Scientist: The target is a DUF721 domain-containing protein from Bacteroidota, possibly just one domain of it, and the binder is an antibody Fv.

Target sequence: MRKSNTENIGNLLQDFVRILNIDEKLKETKIISAWEKLVGKRISKATSNIYIRNHILYVHVSSSIVRQELSMVKEDLLMRLNTEQAEGLLDKIVIK

Starting Fv: VH: QVQLVQSGAEVKKPGASVKVSCKASGYTFNDFLLHWVRQAPGQGLEYMGWILPNNSLANYAQKFQGRVTMTRDTSISTVYMEVRRLRSDDTAVYYCATFADDDQVWGQGTLVTVSS VL: DIVMTQSPSSLSASVGDRVTITCRASQNNNDDLHWYQHEPGKAPKLLIYAASNLGGGVTSRFSGSGSGTDFTLTISTLQPEDFATYYCLQRHGSTMTFGGGTKVDIK

Predicted starting complex, target first:
């Protein structure tokens, strides 16, 4: 019985952390989905990795031509993403 | 394979507008930037700007800001480039181009002549 | 404002010569510089992309080098079909700028 009280407090803390992580993951998924719609299927297919860290959207691409094209549009895409989906939370886009 | 076919030559008077079309085939309309470049007689190549046909995002080189508008019609895979308030130094061959892959595709060019 | 200084503006050379053309950018832009060949009456042709990569179907007589703000196009052995005007093109931010061009006349 004593372990159940300590375990109940630990379970509530784990649930709280889990809920915060799910919310952050949902926000990331929403922004990434909006990215894919904005750049189209071919560029999305050339994307090997995409994630958000410290308010920066990182986009890894496998093609130098895709990287060049994305670099030309990234400032306009950043503005669009922040207005519609990221709620002003992205500071910049990095194309790797 | 992508092909770009442009509208035919035009003759305009100063102060008028011209709208040049660029129709893509084999191009997924939402997947590449479409660039516009011109060359006046006896002059070098001049970059004008780009459109992303997926969502009509466009950017114009400083010289053309405020006079050039790029639009698209997704139903016919076509981009338009309009130059307003034409001057005689806008006489040029206008090219659309895509930089898909390491082979570039250019339209055949559209001669626009501005004369009184 | 980005300035692309291309030199020389014209040159004459004999078949078999090694030709070099330079392009200087006013700002470093991660080697986002490209070289084009342009013949009158034809669309421009990509020769070199991203400073040193050979375009599709381009003969290995052409090569690009340089980094930062200084870039060079080299034609190792000039041929009669190389009579054309050559342009550098640099991306900077969301736009691009052509150099002034180099007309190559074959003597």
């Amino acid at each position: 019985m004593r372990k159940s009280n300590t375990e109940n407090i630990g379970n509530l803390l784990q649930d709280f952390v889990r809920i915060l992580n799910i919310d952050e993951k949902l926000k990331e998924t929403k922004i990434i989905s909006a990215w894919e719609k904005l750049v189209g299927k071919r560029i999305s297919k050339a994307t090997s990795n995409i994630y958000i860290r410290n308010h920066i959207l990182y986009v890894h691409v496998s093609s130098s031509i895709v990287r060049q094209e994305l670099s030309m549009v990234k400032e306009d895409l950043l503005m669009r993403l922040n207005t519609e989906q990221a709620e002003g939370l992205l500071d910049k886009i990095v194309i790797k | 394979q992508v092909q770009l076919v442009q509208s035919g030559a035009e003759v305009k008077k100063p102060g008028a507008s011209v709208k040049v079309s660029c129709k893509a085939s084999g191009y997924t309309f939402n997947d590449f930037l479409l660039h516009w470049v011109r060359q006046a007689p006896g002059q070098g190549l001049e970059y004008m700007g780009w459109i992303l046909p997926n969502n009509s995002l466009a950017n114009y080189a400083q010289k053309f800001q405020g006079r050039v508008t790029m639009t698209r019609d997704t139903s016919i895979s076509t981009v338009y480039m309009e130059v307003r308030r034409l001057r005689s130094d806008d006489t040029a061959v206008y090219y659309c181009a895509t930089f898909a892959d390491d082979d570039q595709v250019w339209g055949q060019g559209t001669l626009v002549t501005v004369s009184s | 404002d980005i300035v692309m200084t291309q030199s020389p503006s014209s040159l004459s050379a004999s078949v078999g010569d090694r030709v070099t053309i330079t392009c200087r950018a006013s700002q470093n832009n991660n080697d986002d510089l490209h070289w084009y060949q342009h013949e009158p009456g034809k669309a421009p042709k990509l020769l070199i992309y991203a400073a040193s990569n050979l375009g599709g179907g381009v003969t290995s007589r052409f090569s690009g080098s340089g980094s930062g703000t200084d870039f060079t196009l080299t034609i190792s052995t000039l041929q009669p079909e190389d009579f054309a005007t050559y342009y550098c093109l640099q991306r900077h931010g969301s736009t691009m700028t052509f150099g002034g061009g180099t007309k190559v006349d074959i003597k």

Where does the antibody sit?

Colleague: On a mostly helical surface, spanning parts of K37 to I43 and S63 to R80. Numbering is sequential along each chain; antibody residues carry VH or VL, and the rest are the target's. All structures and binding outcomes here are computed, not measured.

Scientist: The first candidate has VH N55→A in CDR-H2 and VL D32→Y in CDR-L1. The asparagine grazes L38 and R80, the aspartate Q68. What happens?

Colleague: It ranks better and becomes the current lead. The VH A55 backbone hydrogen-bonds to R80, while VL Y32 only brushes Q68 and VH L33 loses a backbone hydrogen bond to E69. Alanine may let the loop settle against R80, but either substitution could be responsible.

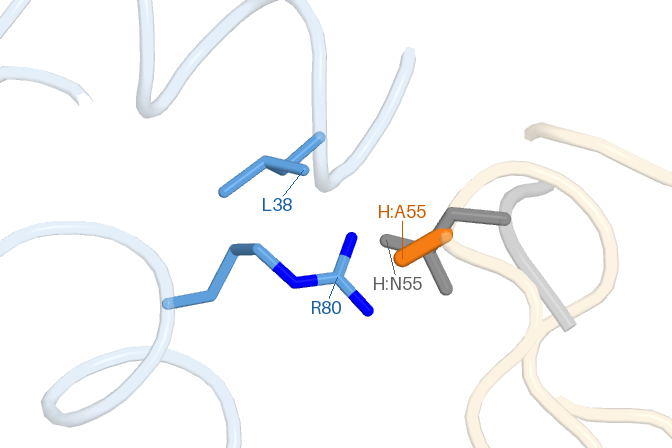
VH N55→A near L38 and R80, with the old side chain gray, the new one orange and target residues blue. Each close-up shows one of several predicted models, with close polar atoms joined by dashes; the text follows the consensus of the predictions, so the two can differ.

Scientist: What about VH F32→Y in CDR-H1 with VL S94→G in CDR-L3? The phenylalanine lies against R42 and I43, and the serine hydrogen-bonds to the M72 backbone.

Colleague: The modelled interaction gets much weaker. Tyrosine keeps R42 but loses I43, and glycine cannot make the serine's bond. A hydroxyl may be unwelcome beside hydrophobic I43, or glycine may loosen its loop.

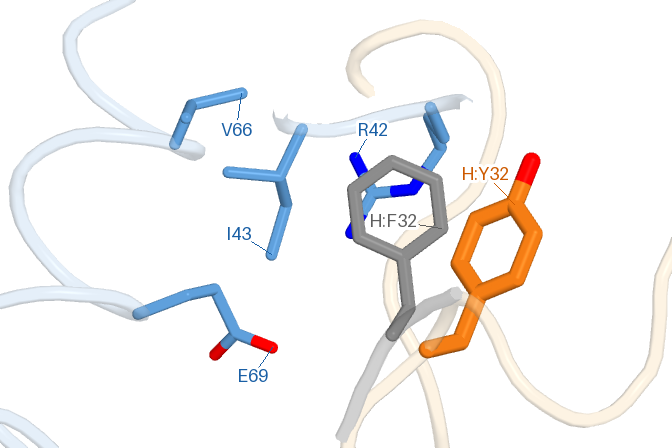
VH F32→Y with R42, I43, V66 and E69.

Scientist: Take VH L33→N in CDR-H1 and VH A55→G. The leucine rests on E69, and the alanine has that backbone bond to R80.

Colleague: This candidate underperforms badly in silico. No reliable placement emerges, so there are no contacts to read. Making a hydrophobic contact polar could be costly, as could added flexibility in CDR-H2.

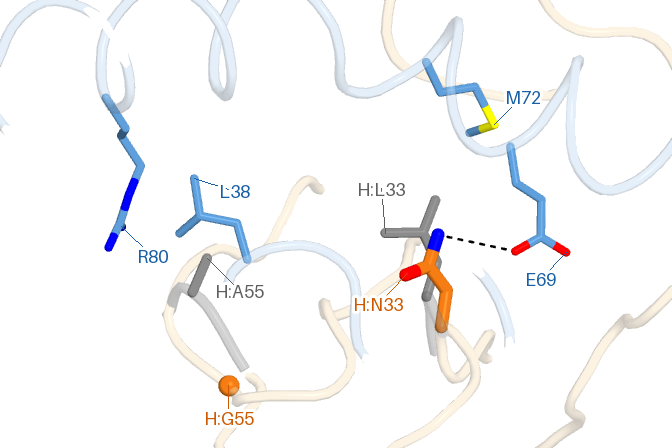
VH L33→N and VH A55→G with L38, E69, M72 and R80.

Scientist: And VH Y27→I alone, where the CDR-H1 tyrosine leans on R42?

Colleague: The ranking holds about level, and the current lead stays. Isoleucine makes no lasting contact with the target, while VL Y32 settles against Q68. The tyrosine's contact with R42 appears dispensable.

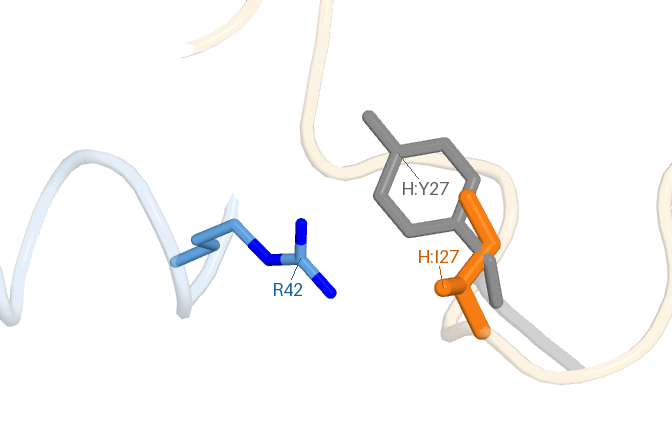
VH Y27→I beside R42.

Scientist: Next is VH A55→E, with VL R91→L and VL T95→M in CDR-L3. The alanine bonds to R80, the arginine lies across Q68, S71 and M72, and the threonine skims M72.

Colleague: It ranks worse. The glutamate meets L38 and forms a salt bridge with R80, but the backbone bond is gone. VL L91 lacks the S71 contact, VL M95 still only skims M72, and VL S94 loses its hydrogen bond. The new charge pair apparently fails to offset those losses.

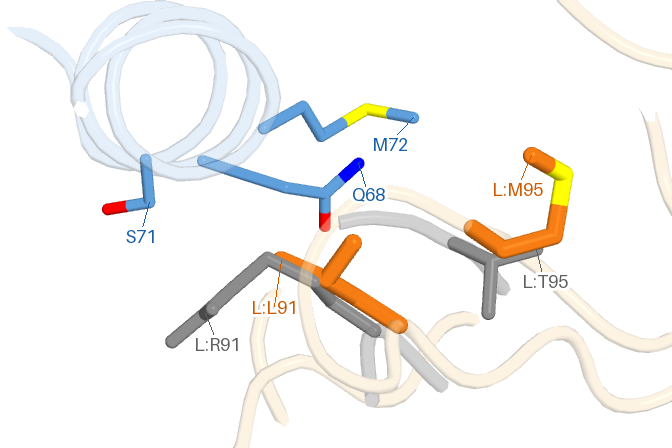
VL R91→L and VL T95→M with Q68, S71 and M72.

Scientist: How does VH F32→A fare, removing the ring that meets R42 and I43?

Colleague: The modelled interaction is essentially unchanged, so the current lead stands. Alanine has no persistent target contact, but VH A100 now meets R42, perhaps compensating. The ring seems optional here, so the lost I43 contact alone is unlikely to explain the earlier tyrosine candidate.

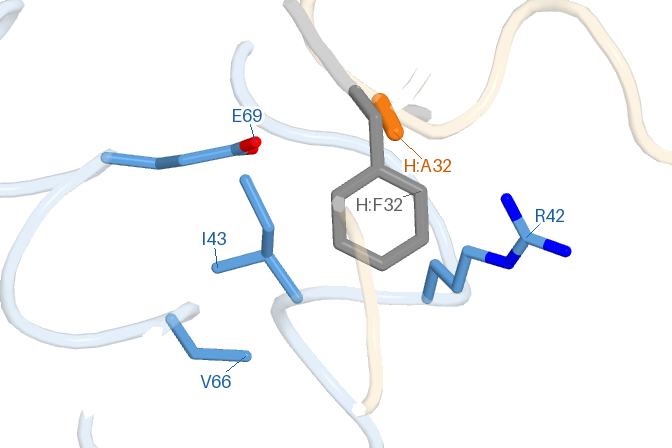
VH F32→A with R42, I43, V66 and E69.

Scientist: Now VL S94→K by itself, at the serine that bonds to the M72 backbone?

Colleague: It outperforms the current lead in silico and replaces it. Lysine forms a salt bridge with D76. Its length and positive charge probably let it reach an acidic partner that serine cannot, and this time the gain belongs to one substitution.

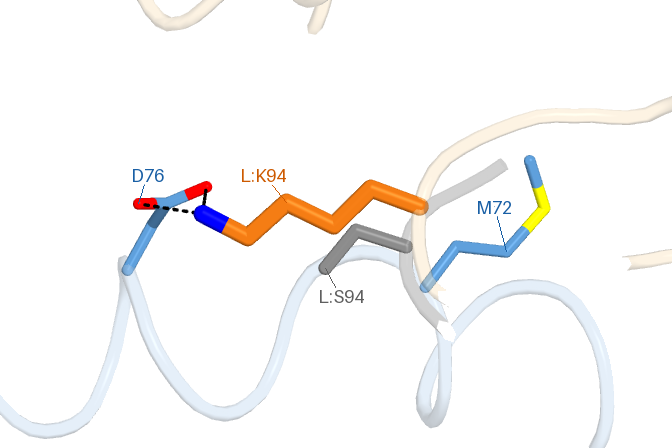
VL S94→K with M72 and D76.

Scientist: Consider VH F32→M with VH F99→A in CDR-H3. VH F32 now contacts R42, I43, V66 and E69, while VH F99 brushes I65 and E69.

Colleague: The modelled interaction gets weaker. Methionine retains R42 and I43 but not V66 or E69, and alanine stays in light contact with I65 and E69. Since alanine was tolerated at VH 32 earlier, the missing VH F99 ring may matter, perhaps as support for its loop. The pair leaves that unresolved.

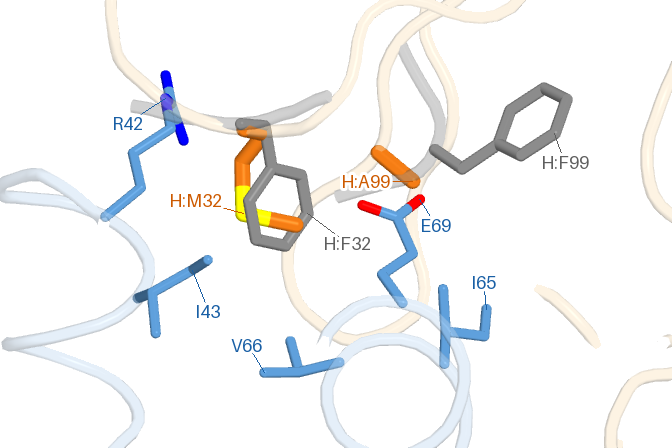
VH F32→M and VH F99→A with R42, I43, I65, V66 and E69.

Scientist: What of VH L33→N with VL Y32→F and, in CDR-L3, VL G93→S? The leucine covers E69, M72 and V73. The tyrosine meets S64 and Q68 and hydrogen-bonds to R67, and the glycine grazes M72.

Colleague: It ranks far worse, and its placement is too uncertain to interpret. Both candidates with VH N33 behave this way, suggesting that the M72 and V73 patch needs a hydrophobic partner. Neither isolates the substitution, though, and removing the tyrosine hydroxyl could also hurt.

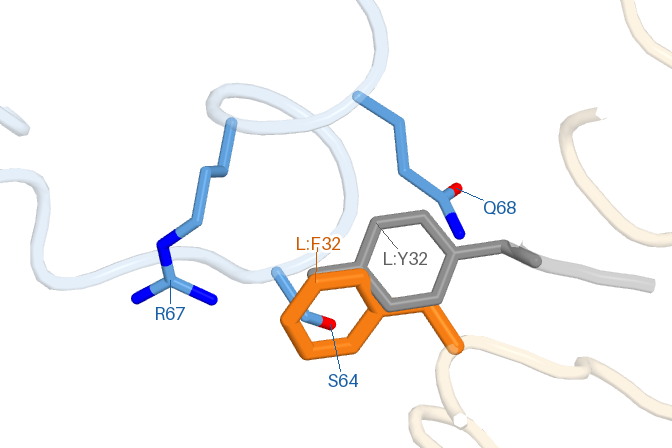
VL Y32→F with S64, R67 and Q68.

Scientist: Suppose VL K94→S comes with VL M96→I, also in CDR-L3. The lysine pairs with D76, and the methionine rests against M72.

Colleague: That underperforms in silico. Serine finds no regular partner, whereas isoleucine still meets M72. VL Y32 also loses S64, and VL R91 loses Q68. Giving up the salt bridge is the likeliest cost, given what lysine achieved alone.

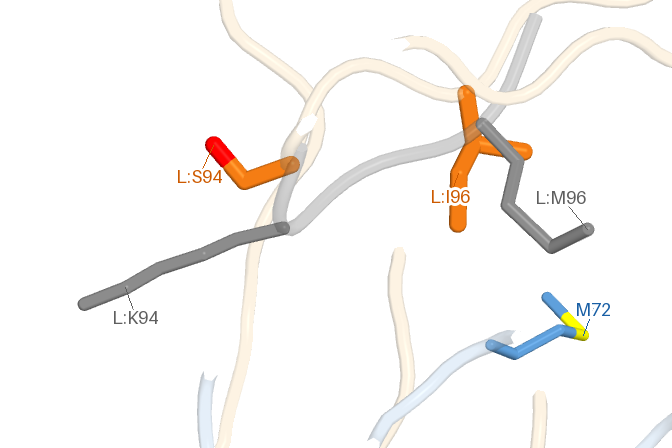
VL M96→I and VL K94→S near M72, with the old binder overlaid on the new pose.

Scientist: And VH A100→K in CDR-H3 with VL G93→R? The alanine lightly touches R42 and I65, the glycine M72.

Colleague: It ranks about even, and neither is kept. The lysine lies along R42, the arginine only skims S71 and M72, and VL Y32 gains a backbone hydrogen bond to Q68. Neither new charge finds an acidic partner, which may be why little changes.

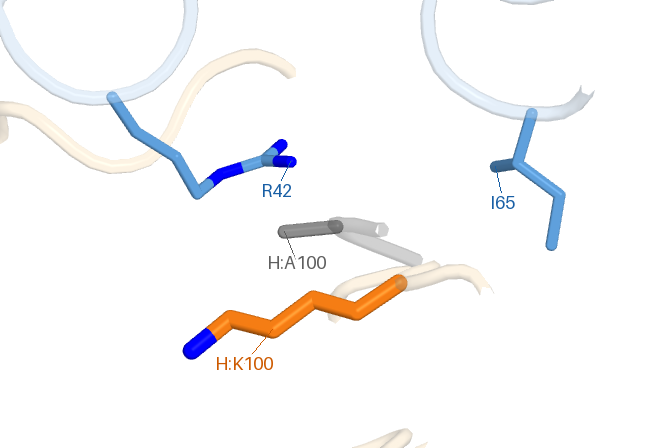
VH A100→K with R42 and I65.

Scientist: In CDR-H2, what do VH W50→M and VH L57→R do? The tryptophan covers M72 and V73, and the leucine sits against D76.

Colleague: The modelled interaction weakens sharply, with no dependable binding arrangement. Methionine may be a poor replacement for a broad, rigid ring on that hydrophobic patch. Arginine could in principle pair with D76, but it might also be repelled by nearby R80.

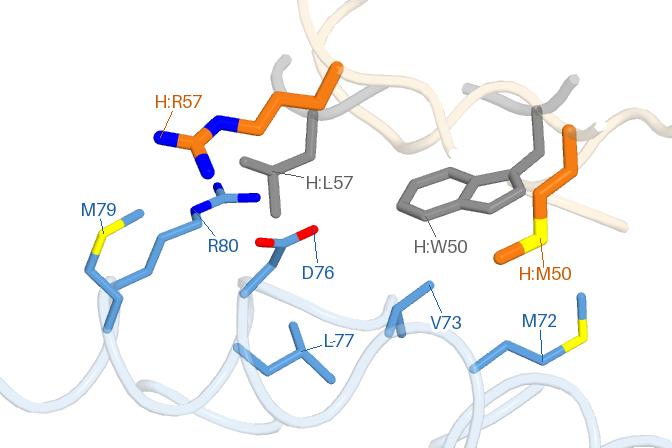
VH W50→M and VH L57→R with M72, V73, D76, L77, M79 and R80.

Scientist: Then there is VH L33→F, with VH A100→P and VH D101→L in CDR-H3. The leucine contacts E69, M72 and V73. The alanine grazes R42 and I65, and the aspartate S63, I65 and V66.

Colleague: This ranks much worse. Phenylalanine reaches I43 and keeps E69 and V73 but loses M72, while VH F32 loses I43. Both new CDR-H3 residues make only glancing contacts. The bulkier ring may crowd its neighbour, or proline may distort the loop.

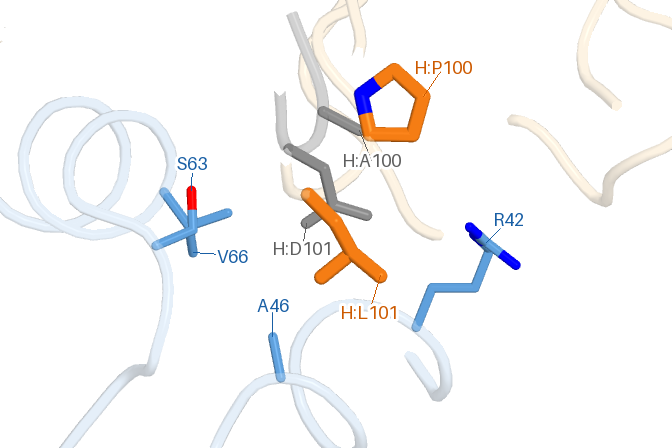
VH D101→L and VH A100→P with R42, A46, S63 and V66.

Scientist: How about VH A100→L and VH D101→E, at those same lightly touching positions, plus VL R91→H, where arginine spans Q68, S71 and M72?

Colleague: The modelled interaction gets stronger, making this the current lead. Leucine nestles against R42, and glutamate hydrogen-bonds to S63 while resting on I65. Histidine keeps Q68 and M72. VH D103 gains a salt bridge with R42, though VL Y32 loses S64. Longer side chains plausibly help CDR-H3 reach the target, but no substitution can be credited alone.

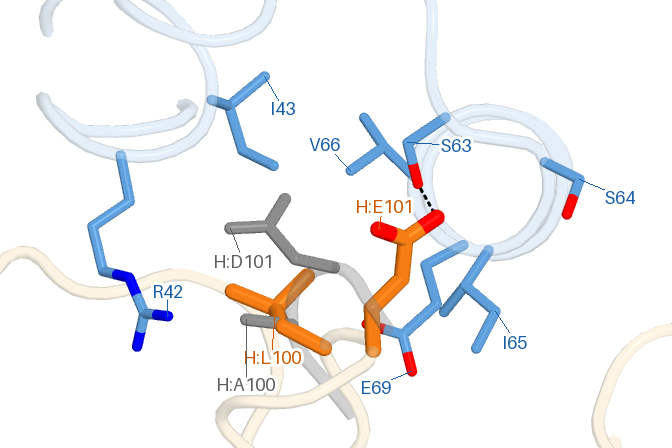
VH D101→E and VH A100→L with R42, I43, S63, I65 and V66.

Scientist: What follows from VH F99→Y and VL K94→W? The phenylalanine brushes I65 and E69, and the lysine pairs with D76.

Colleague: The candidate underperforms by a wide margin in silico. Tyrosine sits more firmly on I65 and E69, but tryptophan merely grazes M72 and the D76 salt bridge disappears. VH E101 loses S63 and I65, and VH D103 its bridge to R42. Losing the lysine probably hurts, and the tyrosine may also displace CDR-H3.

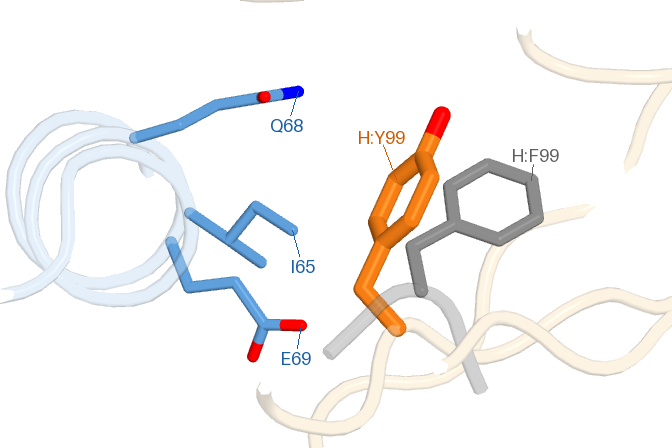
VH F99→Y with I65, Q68 and E69.

Scientist: And VH N54→D in CDR-H2? The asparagine hydrogen-bonds to the K37 backbone and lies against L38.

Colleague: It ranks far worse. Aspartate only brushes K37, L38 and R80, and the salt bridge between VH D103 and R42 goes too. The amide probably donates its hydrogen bond to a backbone carbonyl, which a similarly sized carboxylate cannot do, even with positive residues nearby.

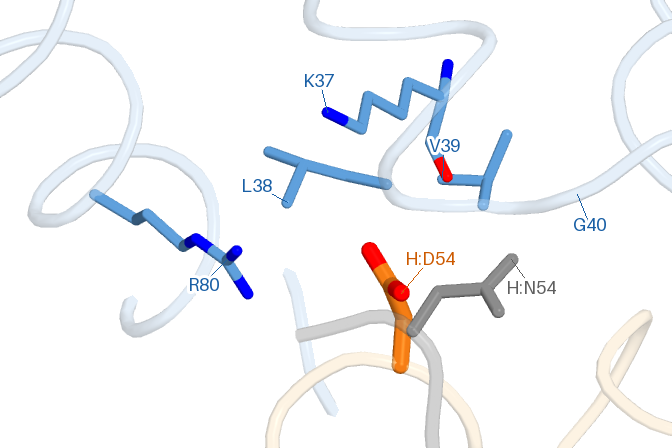
VH N54→D with K37, L38, V39, G40 and R80.

Scientist: Which design comes out on top?

Colleague: The one combining VH N55→A, VH A100→L and VH D101→E with VL D32→Y, VL R91→H and VL S94→K. It ranks far better than the start, and its predicted interface is moderately confident.

Final Fv: VH: QVQLVQSGAEVKKPGASVKVSCKASGYTFNDFLLHWVRQAPGQGLEYMGWILPNASLANYAQKFQGRVTMTRDTSISTVYMEVRRLRSDDTAVYYCATFLEDDQVWGQGTLVTVSS VL: DIVMTQSPSSLSASVGDRVTITCRASQNNNDYLHWYQHEPGKAPKLLIYAASNLGGGVTSRFSGSGSGTDFTLTISTLQPEDFATYYCLQHHGKTMTFGGGTKVDIK

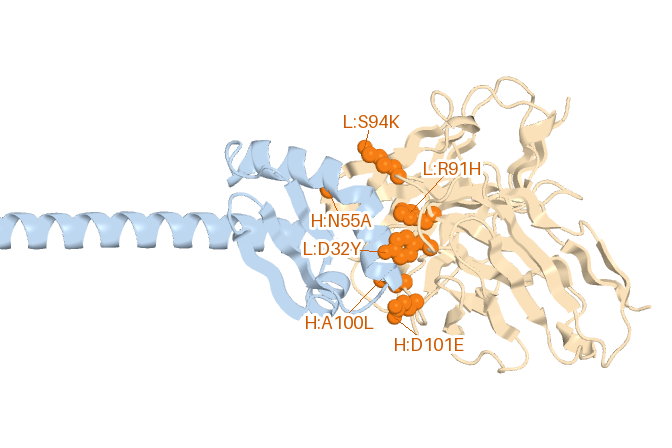
The final complex, with the target pale blue, the binder pale orange and side chains that differ from the start as orange spheres.

Scientist: So what does this target want from a binder?

Colleague: The predictions favor hydrophobic cover for M72 and V73, supplied by VH W50, VH L33 and VL M96, with matched polar partners around it. The clearest single-substitution evidence supports a positive side chain at VL 94 for D76 and a hydrogen-bond donor at VH 54 for the K37 backbone. VH H35 and VL H34 hydrogen-bond to E69 and Q68 in both the starting and final designs. Grouped substitutions support alanine at VH 55 by R80, tyrosine at VL 32 and histidine at VL 91 by Q68, and a CDR-H3 offering leucine and aspartate to R42 and glutamate to S63. The rings at VH 27 and VH 32 appear less essential.

The predictions argue against an acid at VH 54 and against giving up VL K94. Less certainly, they disfavor asparagine or phenylalanine at VH 33, tyrosine at VH 32, and replacing VH W50 or VH F99. An added charge or contact seems worthwhile only when it has a suitable partner and leaves the surrounding interactions intact.